# Designing a minibinder against a bacterial DUF5615 domain-containing protein

Target sequence: MSVHVLVDMNLTPNWVGYFATHGIDSTHWSTVGDPAAPDTELMEWARINHAAIFTYDLDFGTALALTGAAGPSVIQLRGRDVLPSQAGSTVVKVLQKYAAEIEAGALVVIDETRLRVRILPLGD

Starting binder sequence: QEIQFRAASGGLYKPMSLEKAKAIFRRNIRRLKKRGVSRENMLEYAKEMAGNNPKLRKEFEKIVEEEL

The predicted pose of the binder on its target:
């Protein structure tokens, strides 16, 4: 099963269309929830819907580390390039390459500035 | 007045007031500024966040200029 992607409120809705052209199912938070919702509400939605959160913020990763939670998976975009036209090909390649890890529960850090990807399995 | 916040690539969103939409956008712009995002890219971000709403786009672009 492909993991559904929940796009955080601080990334543009155009990510949904970009992902769709690459066969990745996604939802932008603004279509299903309160745009001002706390991160915990997004995390609960993602757990219920078996989705990975795609976000620009560091707070989701911190919350997972503090609680030791096994999910939801978080795909964290770092660097200055936050638009699909800039970061889209890298993000899609990472989602495709690490789909199994993301499905199993992972914090995935994509650092465009350093051209680095870090995969941190969640749990325990 | 409520504004439908709409993705250019097609998702529907819950209605919100213009003032609430502007506050959320300004917060997001301040975060992008801290990351070193260029003026040009913040304006493209404004375009994508506003979707197919030209009045909303003008408001968002004004916020970008105010925050520079």

All structures and outcomes here are computed, and no statement about affinity rests on a measurement.

## The two binder helices

The first step replaces binder Glu48 with asparagine (Glu48Asn), and predicted affinity decreases sharply. Glu48, in helix 2, hydrogen-bonds to target Thr12 and lies against both Thr12 and Asn14. Asparagine is shorter and uncharged, so it may not sustain this arrangement, although the variant cannot be placed reliably enough to tell.

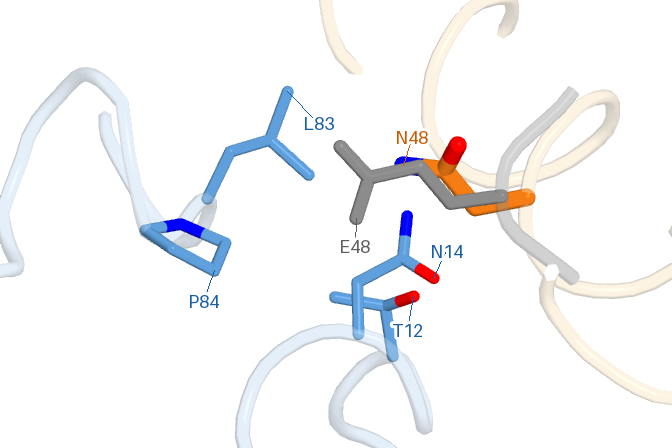
Glu48Asn beside target Thr12 and Asn14, with the old side chain gray, the new one orange and target residues blue. Throughout, dashed lines are the polar contacts of just the one model drawn; the description keeps to bonds found in a majority of the models.

Arg27Lys, in helix 1, also brings a large decrease in predicted affinity. Arg27 only grazes target Pro35, and lysine keeps its charge, yet the model no longer settles on a binding mode. So slight a contact does not explain the loss.

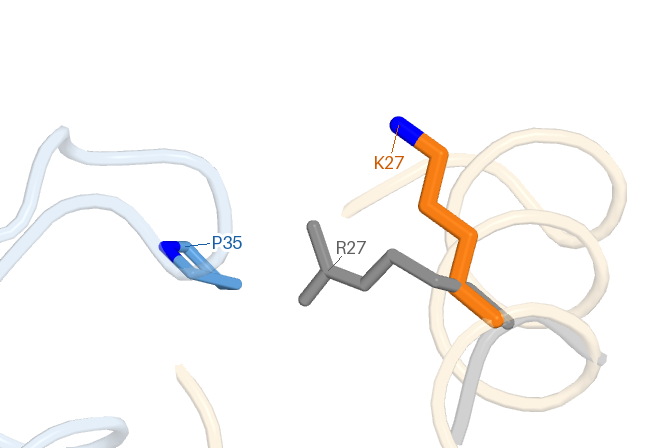
Arg27Lys near target Pro35.

With Glu48Leu, predicted affinity decreases steeply and the placement is again uncertain. Leucine offers bulk but cannot reproduce the side-chain hydrogen bond to target Thr12. Taken with the asparagine result, this suggests that neither polarity nor bulk alone is sufficient.

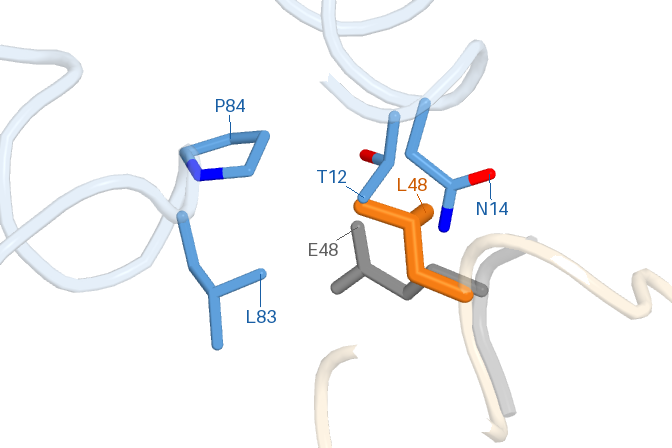
Glu48Leu laid onto the earlier pose, near target Thr12 and Asn14.

## The N-terminal loop and its neighbours

Ala7Leu leaves predicted affinity essentially unchanged. Ala7, in the binder's N-terminal loop, rests against target Pro13, whereas leucine finds no lasting partner. That contact therefore seems dispensable, and the starting design remains the running best.

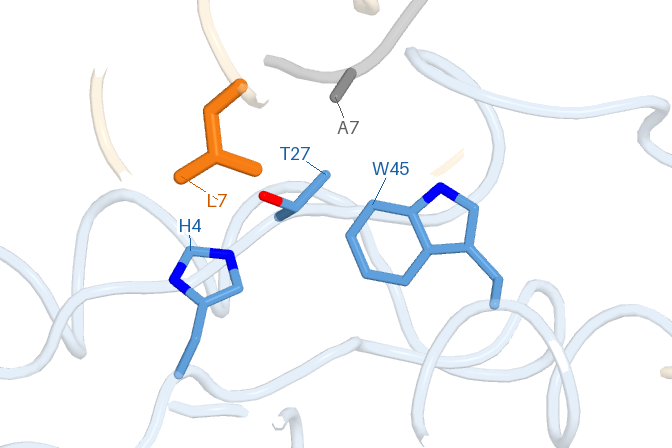
Ala7Leu, with the old binder laid onto the new pose and target His4, Thr27 and Trp45 drawn.

Combining Tyr13His with Tyr45Asp decreases predicted affinity greatly. Binder Tyr13 lies against target Ser30, while Tyr45, in helix 2, hydrogen-bonds to the backbone of target Asn10 and touches Thr12 and Leu83. Aspartate lacks both the reach and the ring of tyrosine, but the variant has no dependable pose and the replacements cannot be judged separately.

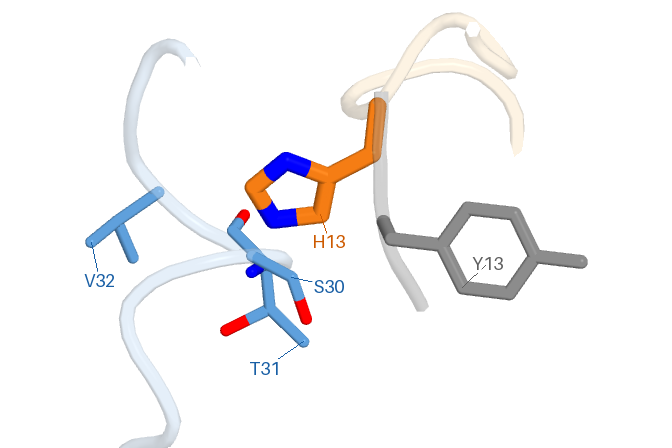
Tyr13His laid onto the earlier pose, near target Ser30, Thr31 and Val32.

For Tyr13Ser alone, predicted affinity increases greatly. The ring that lay against target Ser30 gives way to a small hydroxyl side chain that only brushes Ser30 and Thr31. Since the gain comes without any substantial new contact, a smaller residue may simply let the loop settle more comfortably. This variant becomes the running best.

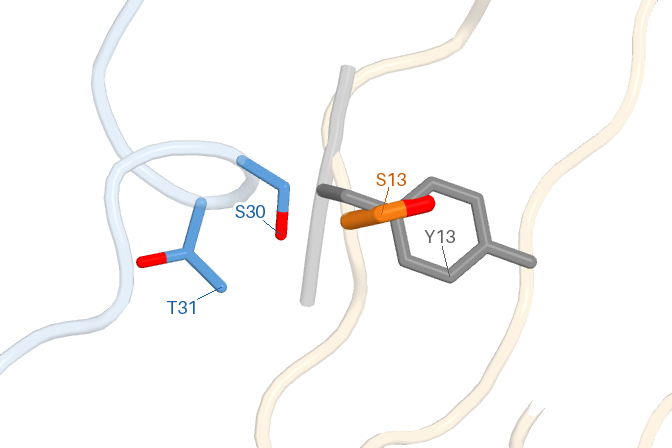
Tyr13Ser beside target Ser30 and Thr31.

## Helix 1 and the target surface around Asn10 and Tyr56

The next step pairs Glu2Ile with Arg35Asp, and predicted affinity increases. Binder position 2 has no persistent target contact in either form. Arg35, in helix 1, hydrogen-bonds to the backbones of target Tyr56, Leu77 and Gly79 and lies against Tyr56 and Arg78. Asp35 keeps to Tyr56, touching it and forming a hydrogen bond. Elsewhere, binder Tyr45 gains packing against target Asn10, and binder Asn28 loses a backbone hydrogen bond with Tyr56.

An acid may suit the neighbourhood of target Arg78 better than another positive charge does, although neither replacement is tested alone. Both are carried into the running best.

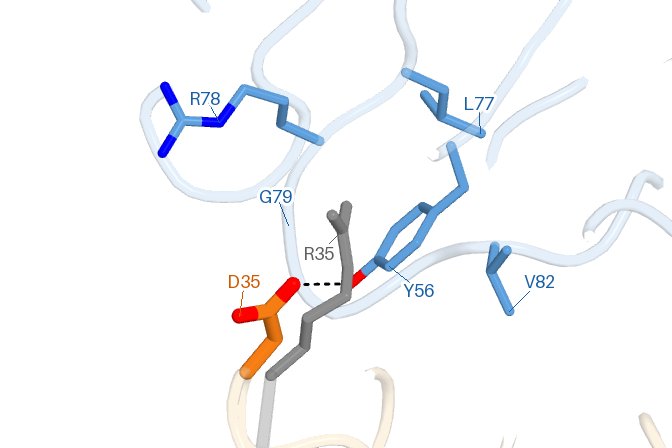
Arg35Asp among target Tyr56, Leu77, Arg78 and Gly79.

Predicted affinity decreases when Ala8Val accompanies Asn28Gln. Valine gives up the faint contact of Ala8 with target Asn14, while the longer Gln28 still meets target Asn10. The binder loop loses more: Phe5 and Ala7 leave target Pro13, and Lys14 loses its backbone hydrogen bond with target Ser30. Either replacement could be responsible for this loosening.

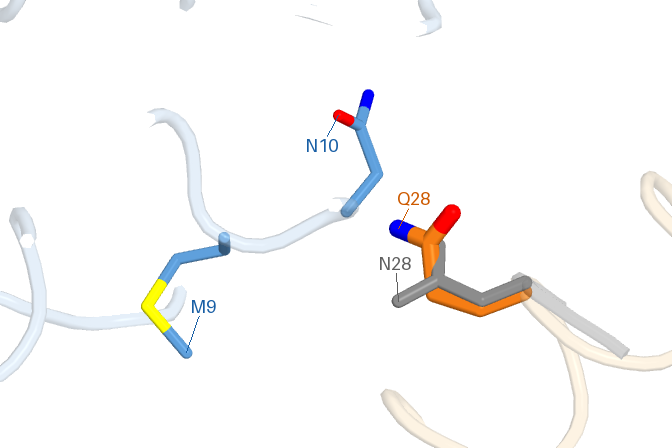
Asn28Gln beside target Met9 and Asn10.

Arg31Lys together with Glu48Asp produces a large decrease in predicted affinity. Arg31 only skims target Asn10, Tyr56 and Asp57 in the running best, whereas Lys31 forms a salt bridge with Asp57. Asp48 keeps the contacts of glutamate and adds a hydrogen bond to target Asn14. These apparently favourable contacts do not account for the outcome, which shows that extra polar bonds need not improve a design.

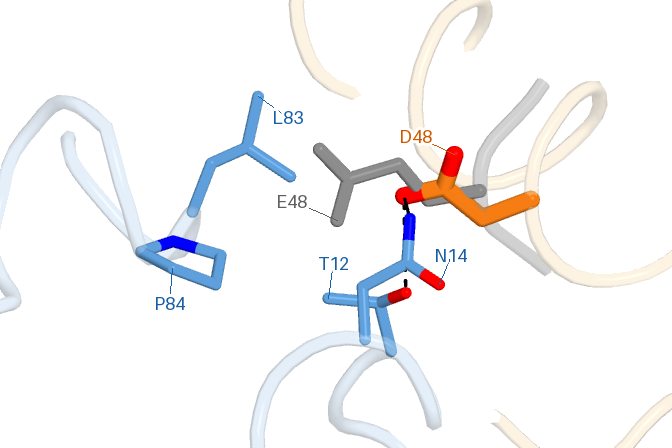
Glu48Asp beside target Thr12 and Asn14.

## The target patches at Thr12, Val82 and Leu83

Tyr45Lys decreases predicted affinity markedly and leaves the binding mode unresolved. Binder Tyr45 spans target Asn10, Thr12 and Leu83 and hydrogen-bonds to the Asn10 backbone. Lysine is long and can donate hydrogen bonds, but it is flexible and charged. This single replacement suggests that the site prefers a rigid ring with a polar tip.

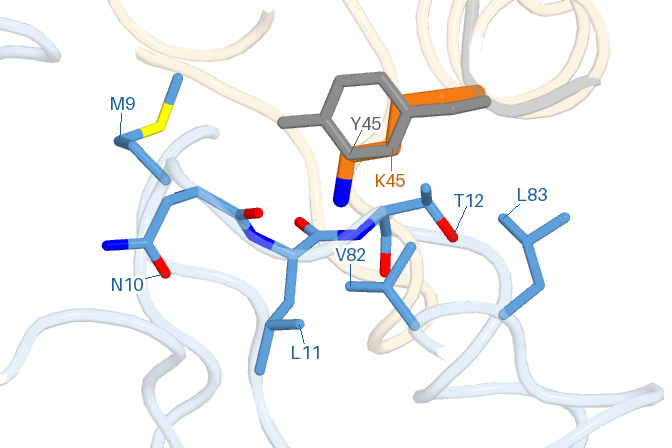
Tyr45Lys laid onto the earlier pose, near target Asn10, Thr12 and Leu83.

A large decrease in predicted affinity also follows Lys14Leu with Tyr45Ile, for which no reliable complex emerges. Binder Lys14 lies along target Thr31, Val32 and Gly33 and makes a backbone-to-backbone hydrogen bond with Ser30, which leucine could in principle retain. Isoleucine lacks the ring and hydroxyl of Tyr45. The result fits a need for tyrosine, though Leu14 may contribute.

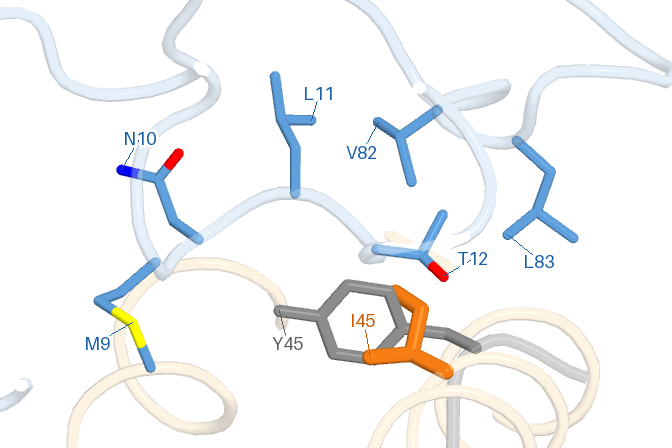
Tyr45Ile near target Asn10, Thr12 and Leu83.

Leu32Phe makes no appreciable difference to predicted affinity and is not carried forward. Both side chains reach from helix 1 to target Tyr56 and Val82. This hydrophobic patch apparently accepts a ring without rewarding the added size.

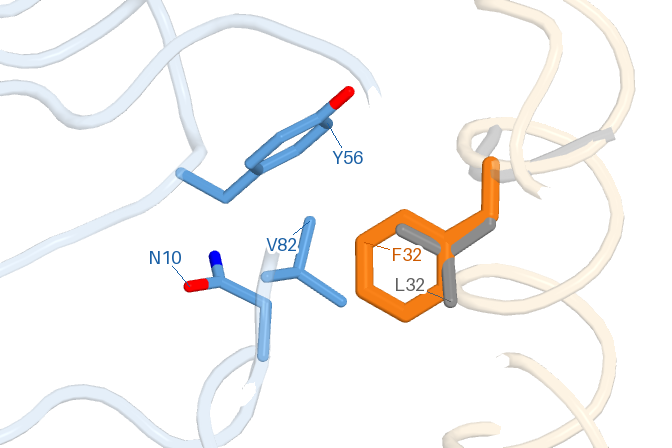
Leu32Phe beside target Tyr56 and Val82.

When Phe5Leu is combined with Glu48Ile, predicted affinity decreases heavily. Binder Phe5 rests on target Pro13, and Glu48 supplies its hydrogen bond to Thr12, but the variant's contacts cannot be read with confidence. Isoleucine, like leucine, offers no polar group at position 48, though the smaller residue at position 5 may share the blame.

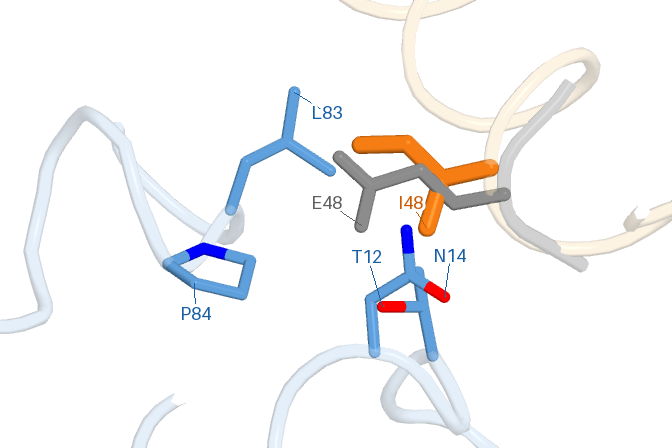
Glu48Ile laid onto the earlier pose, near target Thr12 and Asn14.

## The edges of the interface

Leu12Lys with Arg31His gives a steep decrease in predicted affinity. Binder Leu12 grazes target Thr31, and lysine does little more, brushing Ser30 as well. His31 settles against target Tyr56 in place of arginine's light contacts. The binder shifts, so that Glu48 gains a hydrogen bond to target Asn14 while Phe5 and Ala7 lose Pro13. The displacement may matter more than either local change.

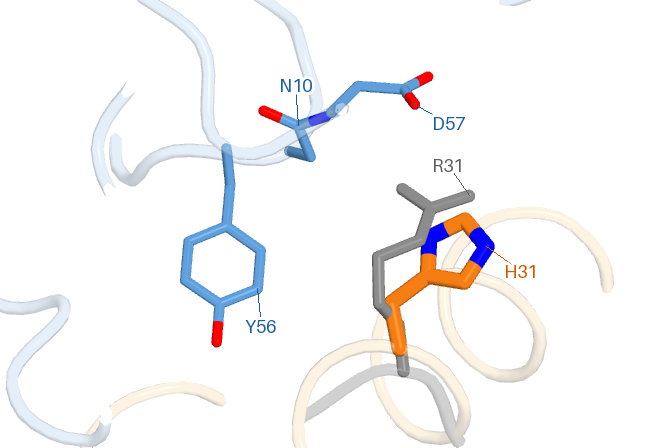
Arg31His near target Asn10, Tyr56 and Asp57.

Predicted affinity increases with Asn41Thr. Binder Asn41, in helix 2, hydrogen-bonds to target Gln86. Threonine preserves that bond and adds contact with target Leu83, plausibly because it carries a methyl group beside its hydroxyl and so suits adjacent polar and hydrophobic partners. Thr41 joins the running best.

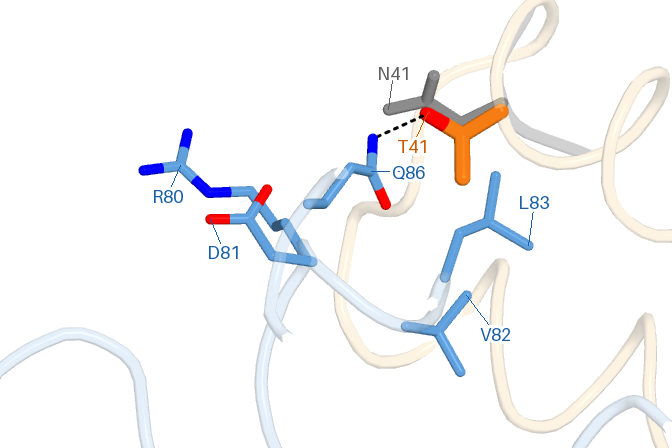
Asn41Thr beside target Leu83 and Gln86.

## The target segment from Met9 to Asn14

Under Glu48Pro, predicted affinity decreases greatly. Proline touches target Pro13 and Asn14 but abandons the hydrogen bond to Thr12. Binder Tyr45 exchanges Thr12 and Leu83 for target Leu11, and binder Glu44 also loses Leu83. Proline has no backbone amide hydrogen and probably distorts helix 2, which would explain why its neighbours are affected.

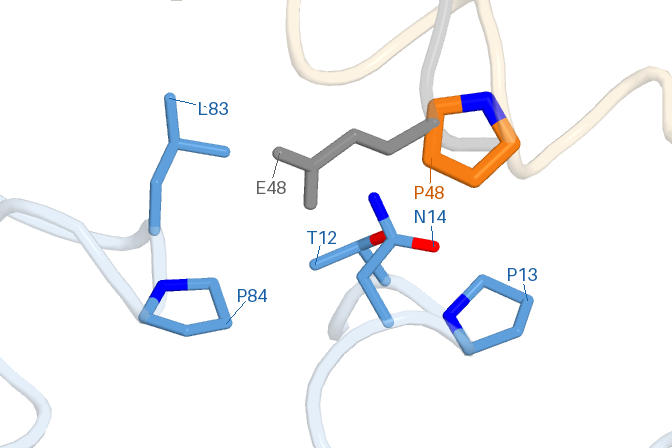
Glu48Pro near target Thr12, Pro13 and Asn14.

The pair Ser9Phe and Met49Lys decreases predicted affinity by a wide margin. Binder Ser9 lies against target Val16, whereas phenylalanine merely brushes Thr31. Lys49 keeps methionine's contact with target Thr12 and adds a hydrogen bond to the Met9 backbone. However, the binder moves, breaking the salt bridge from its Lys20 to target Asp34 and the bond from its Asn28 to that same Met9 backbone. The new bond seems not to compensate.

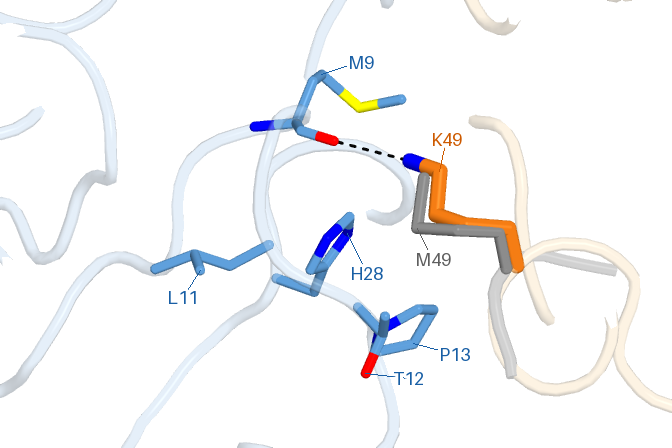
Met49Lys beside target Met9 and Thr12.

Gly11Tyr with Asn28Val leads to a large decrease in predicted affinity. Binder Gly11 sits lightly against target Thr31, and tyrosine finds no stable contact. Val28 still touches target Asn10, but it has no amide for the hydrogen bond that Asn28 makes to the Met9 backbone. The pose shifts, bringing binder Arg31 against target Asp57. Losing either the amide or glycine's flexibility could underlie the decrease.

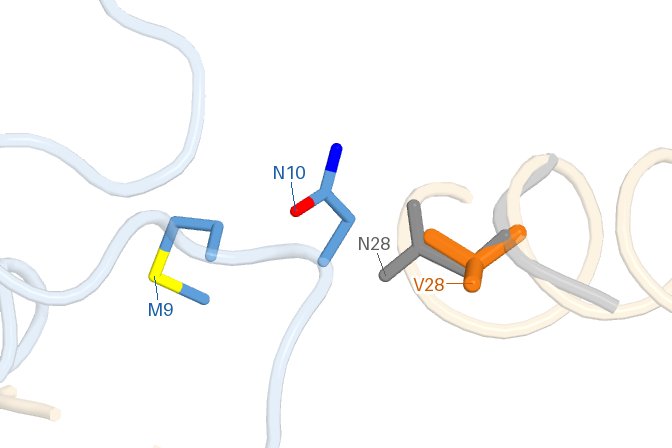
Asn28Val beside target Met9 and Asn10.

## What this target wants from a binder

The best design overall carries Glu2Ile, Tyr13Ser, Arg35Asp and Asn41Thr. Its interface is confidently modelled, and its predicted affinity is far higher than that of the starting design.

Final binder sequence: QIIQFRAASGGLSKPMSLEKAKAIFRRNIRRLKKDGVSRETMLEYAKEMAGNNPKLRKEFEKIVEEEL

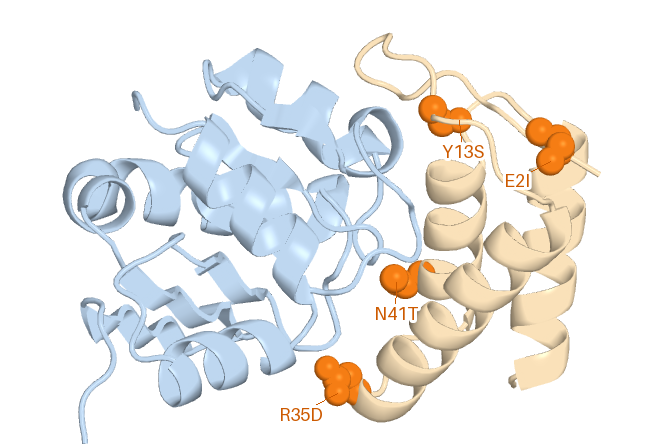
The final complex, with the target pale blue, the binder pale orange and side chains that differ from the start as orange spheres.

On binder helix 2, the predictions favour Tyr45 across target Asn10, Thr12 and Leu83, with Glu48 hydrogen-bonded to Thr12. Every variant altering either residue fares much worse, and single replacements confirm the preference at both positions. Thr41 serves target Gln86 and Leu83 together, while Glu44 and Met49 add packing against Leu83 and Thr12, respectively.

On helix 1, they favour a hydrophobic residue at position 32, leucine or phenylalanine, against target Tyr56 and Val82. Asp35 bonds to Tyr56 and, in the final model, forms a salt bridge with target Arg78. Asn28 bonds to the target's Met9 backbone. The evidence for Asp35 and Asn28 comes only from paired replacements. Lys20 pairing with target Asp34, and Ile24 lying against Pro35 and Ala36, extend the interface but are untested.

In the binder loop, the predictions favour a small serine at position 13, beside the backbone hydrogen bond from Lys14 to target Ser30. They argue against proline at position 48, against exchanging Arg27 for lysine despite its slight contact, and against changes that win a local bond while displacing the binder as a whole.